# Minibinder against the Campylobacterales aldo/keto reductase

Target, aldo/keto reductase: MWCVESVSKLYKEGRIKAIGVSNFYADKLVDFCLNNTIKPAINQVECHPLYARFESQKIAKEYSVILQSWASFGKGSSDVLNNPILVQIAKTHHKSVTQVILRWLIQRGVVVIPKTTHKQRMIENIAVFDFALNEAEMSKIAQLDRGKSLFIDLNDPKSVQSMRNEFQDEDFL

Starting binder, the first parent sequence: SLDFLDDPDRPLFLMIDGQNPRRPEPGREYIFTIIDLETGEVLDIVHVKPDDPLFRRIIDVFFN

The two are predicted to dock like this:
């Protein structure tokens, strides 16, 4: 599912043509921005509590590029959905773990796309603007970062090829 | 159809997966997702190789 609000914001800012990229790591993003007069507005990357992408976000901000998260919930990984810190924060706010994750990403300025076509889950996912995480909660979630992908070992060529084939259509829909 | 590419005033967004199309790898297939910039609706998902004239046509719309 593609997030209408993030793309149409660019139009409301007066743009007629814009581009985005996906899965550009820091060196590719910098190379693209230095070698093109047209800068991407968005870089869509794996981003969730166990792979938070803080350095990638810092670099993207230097070029006015906004990160857009894919696999915001770790594709249902129990390490994400059953994480005791996330579960405790969710209980405190009377929210689900997925709502806490979406709120955490939004407060960082990361664009989110709730990955569901199920109507009820879409309704639950958008109920994230009636609460906020405080600084301590934001920091506790940030400390869950493992600094690497849950799905892809970028040092393994077979993993890189599998990522390219498996996620290309899904990442943009 | 891809007729919307011919309208210079049509608000369009291009998503490019993982590889800079200005430095294309020969023989590699690109996936271009073309989105209505005003509504955010996906208009088409195009699978093209760099030697296809459609590749150049899409690049020219967004980079020139």
């Amino acid at each position: 599912m593609w997030c209408v609000e993030s793309v149409s914001k660019l139009y409301k800012e007066g743009r007629i043509k814009a581009i985005g990229v996906s899965n550009f790591y820091a060196d590719k993003l910098v190379d693209f921005c230095l070698n093109n007069t047209i800068k991407p507005a968005i870089n869509q990357v794996e981003c969730h509590p166990l792979y938070a992408r803080f350095e990638s976000q810092k670099i993207a901000k230097e070029y006015s590029v906004i990160l857009q998260s894919w696999a915001s919930f770790g594709k249902g990984s129990s390490d994400v959905l059953n994480n005791p810190i996330l579960v405790q924060i969710a209980k405190t706010h009377h929210k689900s773990v997925t709502q806490v994750i979406l709120r955490w990403l939004i407060q960082r300025g990361v664009v989110v796309i709730p990955k569901t076509t199920h109507k009820q889950r879409m309704i639950e996912n958008i109920a994230v603007f009636d609460f906020a995480l405080n600084e301590a909660e934001m920091s506790k979630i940030a400390q869950l970062d493992r600094g690497k992908s849950l799905f892809i070992d970028l040092n393994d060529p077979k993993s890189v090829q599998s990522m390219r084939n498996e996620f290309q259509d899904e990442d943009f829909l | 159809s891809l007729d919307f590419l011919d309208d210079p005033d049509r608000p369009l967004f291009l998503m490019i997966d993982g590889q800079n199309p200005r430095r294309p790898e020969p023989g590699r297939e690109y996936i271009f997702t073309i989105i209505d910039l005003e509504t955010g609706e996906v208009l088409d998902i195009v699978h093209v190789k760099p030697d296809d004239p459609l590749f150049r046509r899409i690049i020219d719309v967004f980079f020139n």

The complexes and the binding outcomes below are all computed from models of target and binder together; nothing here has been measured.

## 1. F13M

Problem: F13 lies in the binder's first strand. How does the variant F13M compare with the parent sequence?

Solution: F13M is disfavored by the calculation, and the parent stays. F13 packs against target residues V7, L10, A18, I19, G20 and I42, a largely greasy pocket. The variant gives no reliable modeled pose, so M13's contacts can't be read. Methionine is also nonpolar but lacks the aromatic ring, which may be what is missed.

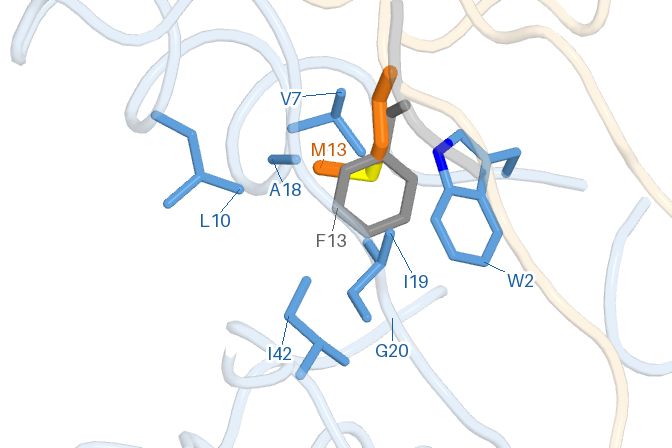
F13M laid onto the earlier design's pose, with the old side chain gray, the new one orange and target residues W2, V7, L10, A18, I19, G20 and I42 blue. Each close-up shows one of several predicted models, with close polar atoms joined by dashes; some don't hold up in repeat predictions, and the text doesn't count them.

## 2. E25R

Problem: E25 sits in a binder loop. What happens when its negative charge becomes a positive one?

Solution: E25R scores above the parent sequence and replaces it. Neither side chain holds a steady contact with the target, though N20 of the binder now packs on target F24. The target's tail, close by, is rich in acids such as D169, so a positive charge may simply suit the area better.

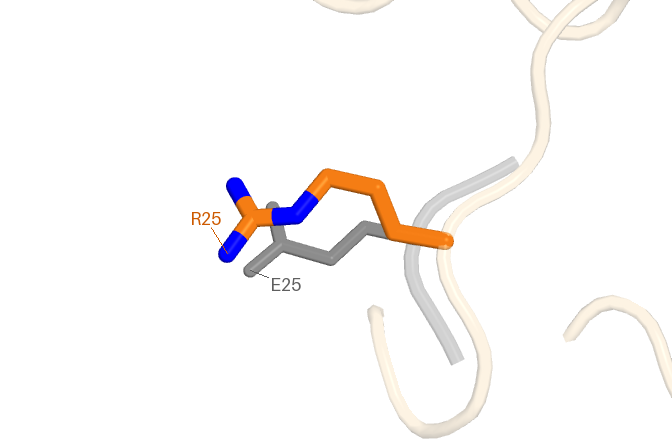
E25R, with no target residue close enough to be drawn.

## 3. L14E

Problem: L14 is in the middle of the first strand. Can a charged side chain stand there?

Solution: L14E scores far below the parent sequence, which is kept. The backbone of L14 hydrogen-bonds with the backbones of target A18 and G20, strand to strand. With E14 the model finds no pose it can trust, so the fate of those bonds is unknown. A charge in a mostly nonpolar stretch is a likely cause.

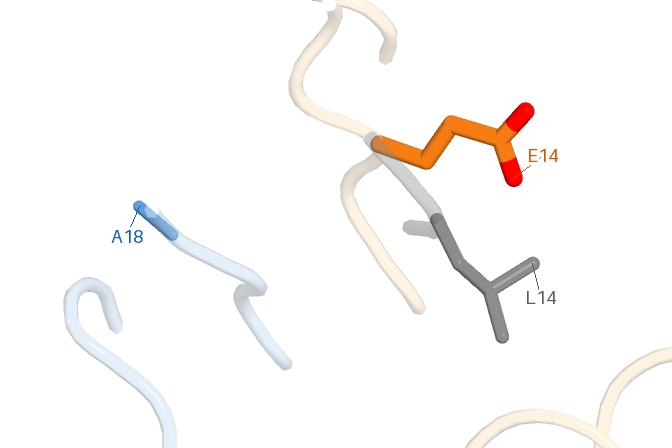
L14E beside target A18.

## 4. I35V

Problem: I35 belongs to the binder's second strand. What does trimming it to valine do?

Solution: The calculation sees no real difference between I35V and the parent sequence, which stays. I35 only grazes target W2 and V7; V35 packs on W2, as does the binder's T33 in this variant. The two side chains are both nonpolar and close in size, which probably explains the tie.

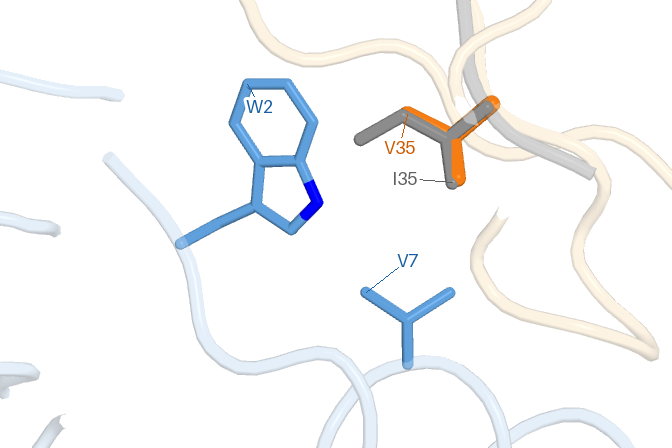
I35V with target residues W2 and V7.

## 5. F13E

Problem: Position 13 again, this time with a mutation to glutamate. Where does it land?

Solution: F13E scores level with the parent sequence, so nothing is carried forward. The broad packing of F13 shrinks to A18 alone, but E13 forms a salt bridge with target K115. Elsewhere, I16 gains packing on F24 and F32, and E38 a hydrogen bond to Y11, while P11 loses I16, N20 loses F24 and L37 loses Y11. The new charge pairing may offset the lost packing.

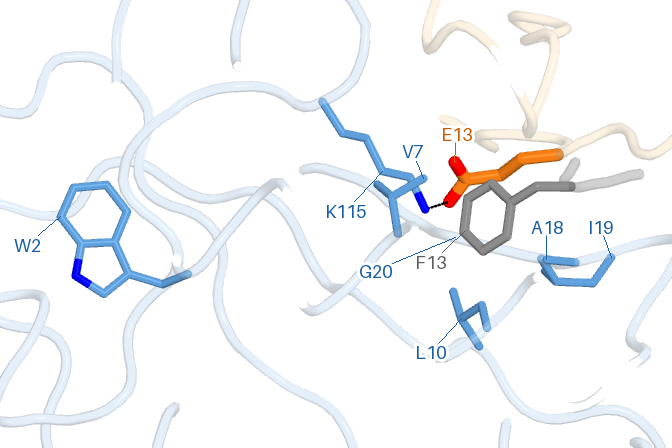
F13E with target residues W2, V7, L10, A18, I19, G20 and K115.

## 6. L14S

Problem: Position 14 returns with serine, small and polar but uncharged. How does it fare?

Solution: L14S is strongly disfavored by the calculation, and the parent stays. As with L14E, no dependable pose emerges, so the backbone bonds to A18 and G20 can't be checked. Serine carries no charge, so charge alone can't account for both results; the loss of a large nonpolar side chain is common to them.

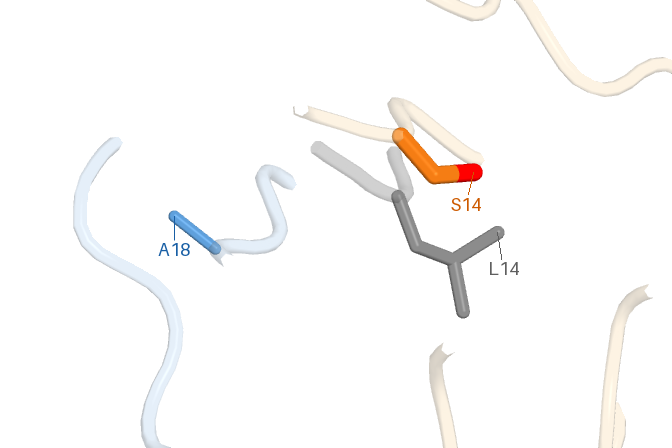
L14S beside target A18.

## 7. D7G

Problem: D7 lies in the loop before the first strand. What does removing its side chain do?

Solution: D7G scores below the parent sequence, which remains. D7 is only lightly in touch with target K17, and G7 has no steady contact at all. The binder's L37 gains packing on K17, while N20 loses F24. Losing a negative charge near a lysine is a plausible cost.

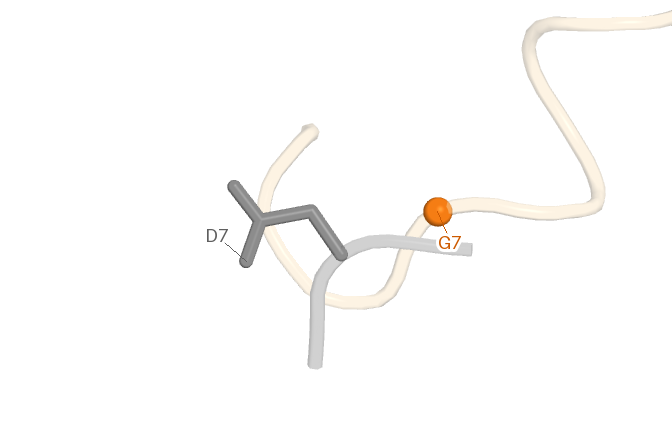
D7G, with no target residue close enough to be drawn.

## 8. R10Y

Problem: R10 is in the same loop, nearer the strand. How does tyrosine compare?

Solution: R10Y is favored by the calculation and becomes the new parent sequence. The backbone at position 10 hydrogen-bonds to target K17 both before and after. P11 loses its packing on I16 and N20 its packing on F24, so the contacts don't explain the gain. One possibility is that removing a positive charge near K17 helps.

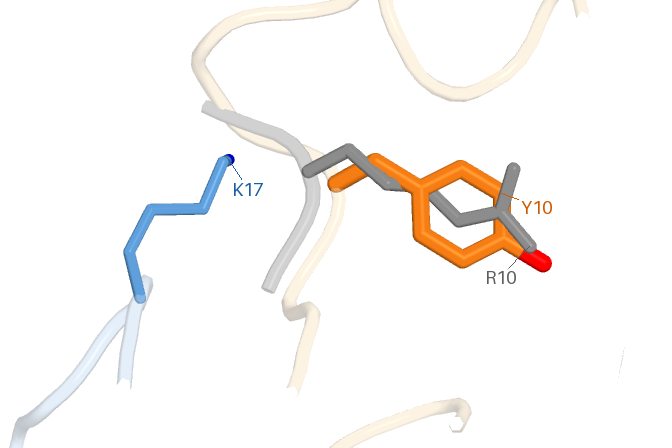
R10Y with target K17.

## 9. F62I

Problem: F62 sits in the binder's helix. Is isoleucine an adequate stand-in?

Solution: F62I scores far below the parent sequence, which is kept. F62 packs on target K17 and I19; I62 keeps only I19. The backbone bonds from P8 and Y10 to K17 disappear, as does L12's packing on K17. V61 gains a backbone bond to K17, I16 gains F32 and N20 gains F24. Isoleucine is smaller and has no ring, so it probably covers K17 less well.

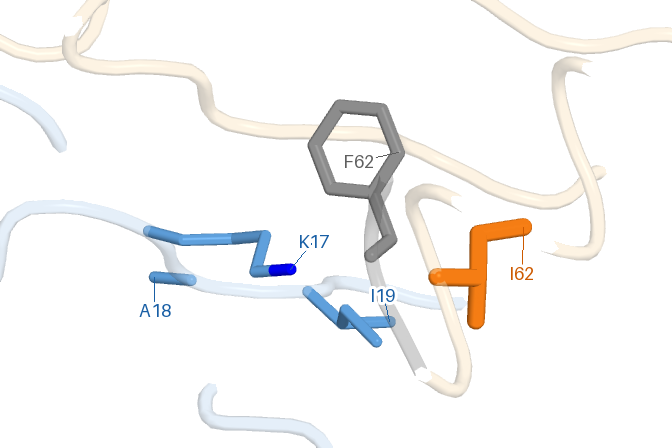
F62I with target residues K17, A18 and I19.

## 10. R25T

Problem: The parent now carries R25. What if it becomes threonine?

Solution: R25T is disfavored by the calculation, and R25 stays. In this parent R25 lightly touches target Q168 and D169, and T25 has no steady contact. Threonine is neutral, so a weak attraction to D169 is probably lost.

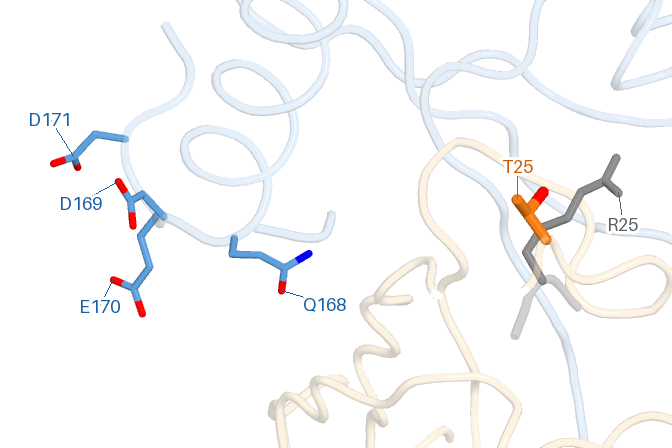
R25T with target residues Q168, D169, E170 and D171.

## 11. L37F

Problem: L37 is in the loop after the second strand. Does a larger, aromatic side chain suit it?

Solution: L37F scores below the parent sequence, which remains. L37 packs on target V7, L10, Y11, R15, I16 and A18. F37 keeps all six and adds K17, yet the binder's F63 loses N36. More contact is not a better score here; the bulkier ring may fit the space less comfortably.

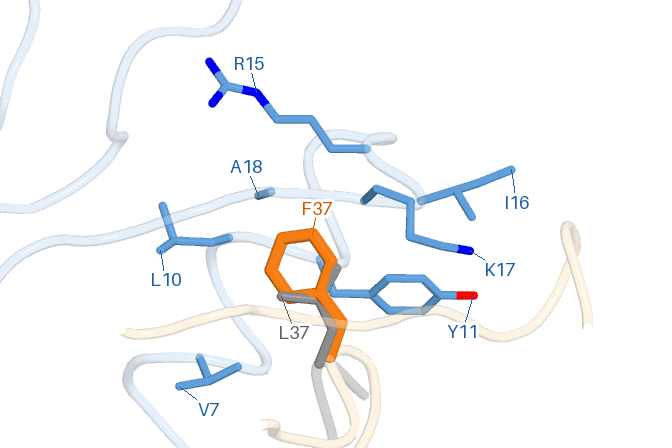
L37F with target residues V7, L10, Y11, R15, I16, K17 and A18.

## 12. E38N

Problem: E38 follows directly. How does a shorter, neutral asparagine do?

Solution: The calculation disfavors E38N, so E38 stays. Both side chains pack on target Y11, but the hydrogen bond from the backbone of E38 to target S8 is gone in the variant. That loss is a reasonable suspect.

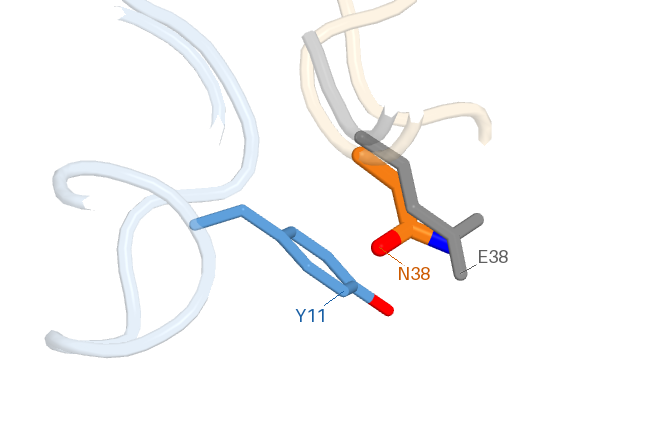
E38N with target Y11.

## 13. R25N

Problem: Position 25 once more, with asparagine. What is the outcome?

Solution: R25N scores below the parent sequence, and R25 is retained. The light touch on Q168 and D169 vanishes, just as with threonine. Asparagine is polar but uncharged, which again points to the positive charge as the useful feature.

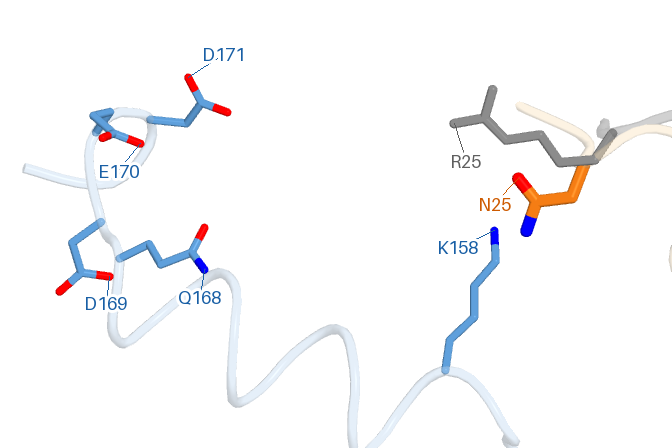
R25N with target residues K158, Q168, D169, E170 and D171.

## 14. F63N

Problem: F63 is the helix residue next to F62. Can a small polar side chain replace it?

Solution: F63N falls far below the parent sequence, which stays. F63 packs on target I19, F32 and N36, whereas N63 only brushes N36, T37 and I38. The whole pose shifts, and D17's bond to N23, N20's packing on F32 and R22's bond to N36 all go. Asparagine is probably too small and polar to replace the ring against I19 and F32.

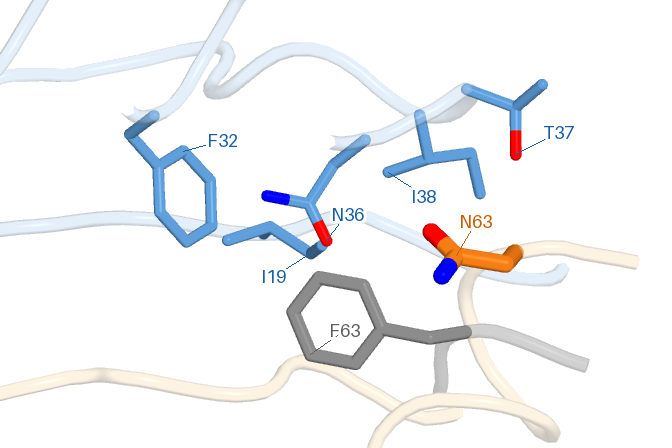
F63N with target residues I19, F32, N36, T37 and I38.

## 15. Y10L

Problem: The parent carries Y10. Does leucine serve as well?

Solution: Y10L is disfavored by the calculation, and Y10 remains. The backbone bond to target K17 survives, and P11 even gains packing on I16, so the contacts offer no explanation. Leucine lacks tyrosine's ring and hydroxyl, and either may matter.

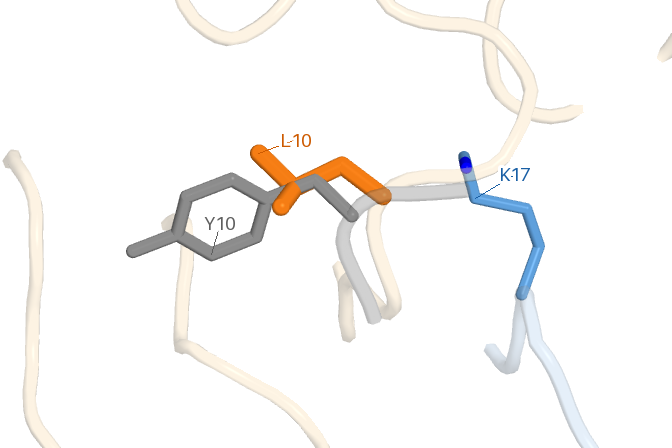
Y10L with target K17.

## 16. D17H

Problem: D17 closes the first strand. How does histidine compare?

Solution: D17H scores above the parent sequence and takes its place. D17 hydrogen-bonds to target S22 and N23; H17 keeps only S22. Elsewhere N20 gains F24 and F63 gains I38. Target E166 is nearby, so shedding a negative charge may help.

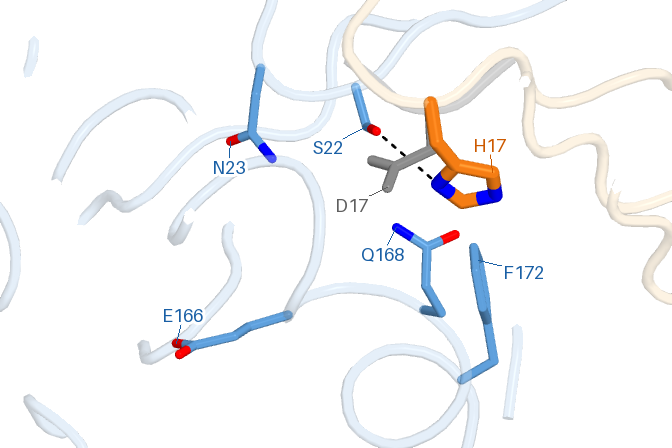
D17H with target residues S22, N23, E166, Q168 and F172.

## 17. Q19V

Problem: Q19 is in the loop after that strand. What does a nonpolar valine do?

Solution: Q19V scores below the parent sequence, which is kept. Both side chains touch target F24 and K28 only lightly, and L37 gains packing on K17. The contacts say little; a nonpolar group may be less at ease than a polar one beside charged K28.

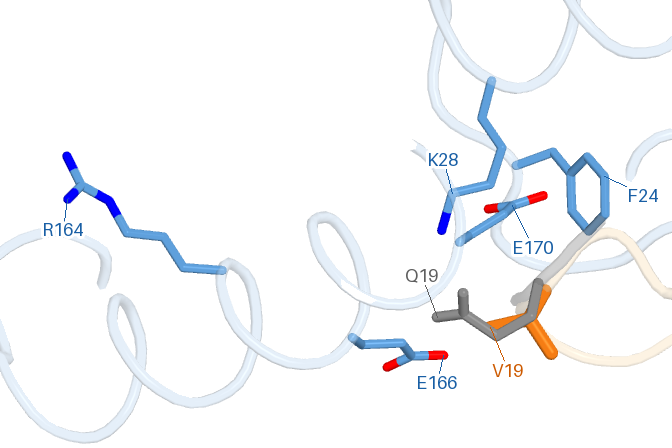
Q19V with target residues F24, K28, R164, E166 and E170.

## 18. I16F

Problem: I16 is in the first strand. Is there room for phenylalanine?

Solution: I16F is strongly disfavored by the calculation, and I16 stays. F16 keeps the backbone bonds with target G20 and S22 and the packing on V21, and adds F32. But H17 loses its bond to S22, G18 its backbone pairing with S22, and N20 its packing on F24. The extra bulk probably disturbs its neighbors.

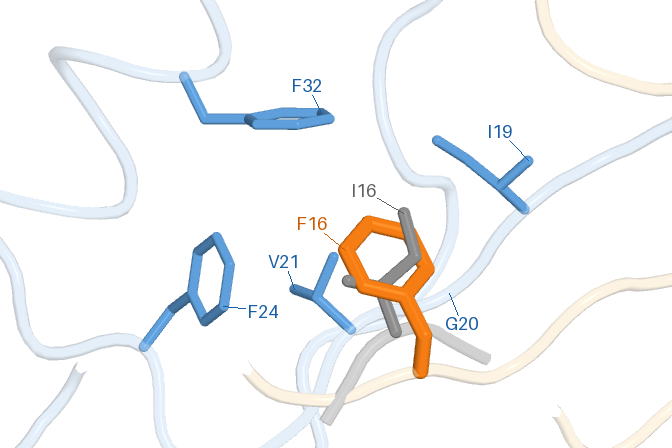
I16F with target residues I19, G20, V21, F24 and F32.

## 19. M15G

Problem: M15 sits between L14 and I16. What follows from removing its side chain?

Solution: M15G is favored by the calculation and is carried forward. M15 packs on target W2, G20, V21 and S22, while G15 only skims W2 and G20. In return, F13 gains packing on W2 and the backbone of G18 gains a bond to S22, though H17 loses its own bond there. Removing the bulk may free W2 for F13.

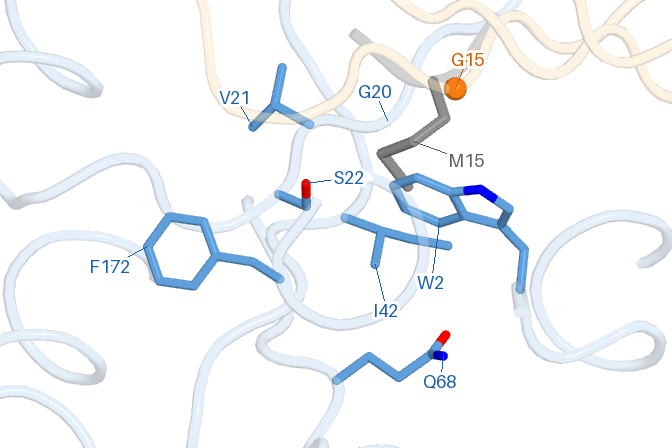
M15G with target residues W2, G20, V21, S22, I42, Q68 and F172.

## The final design

The best design overall carries E25R/R10Y/D17H/M15G and scores far above the starting binder.

Final binder: SLDFLDDPDYPLFLGIHGQNPRRPRPGREYIFTIIDLETGEVLDIVHVKPDDPLFRRIIDVFFN

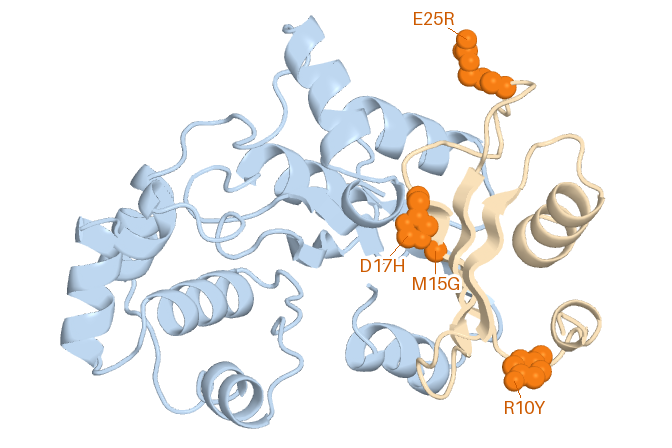
The whole final complex, with the target pale blue, the binder pale orange and the side chains that differ from the start as orange spheres.

## What this target wants from a binder

The predictions favor a first strand that pairs with the target's strand from I16 to S22. L14 should stay large and nonpolar, since glutamate and serine both fail badly. I16 should not grow to phenylalanine. Position 13 is less clear: phenylalanine fills the pocket, methionine scores worse, and glutamate ties, perhaps through K115. Position 15 does better with glycine than methionine.

The helix should present two aromatic rings, F62 toward K17 and I19, and F63 toward I19, F32 and N36. Isoleucine at 62 and asparagine at 63 are both heavily penalized. In the loop after the second strand, leucine is preferred to phenylalanine at 37, and glutamate to asparagine at 38. Position 35 accepts isoleucine or valine.

Charge matters at the edges. Near the acidic tail, arginine at 25 outscores glutamate, threonine and asparagine. Histidine outscores aspartate at 17, and D7, near K17, is better kept than cut to glycine. Tyrosine at 10 beats both arginine and leucine, for reasons the contacts leave open, and Q19 is preferred to valine.

What to avoid, then, is polar replacement of L14 or F63, added bulk at 16 or 37, and loss of the positive charge at 25. Counting contacts is not enough: L37F adds one and scores worse, while M15G gives up several at its own position and scores better.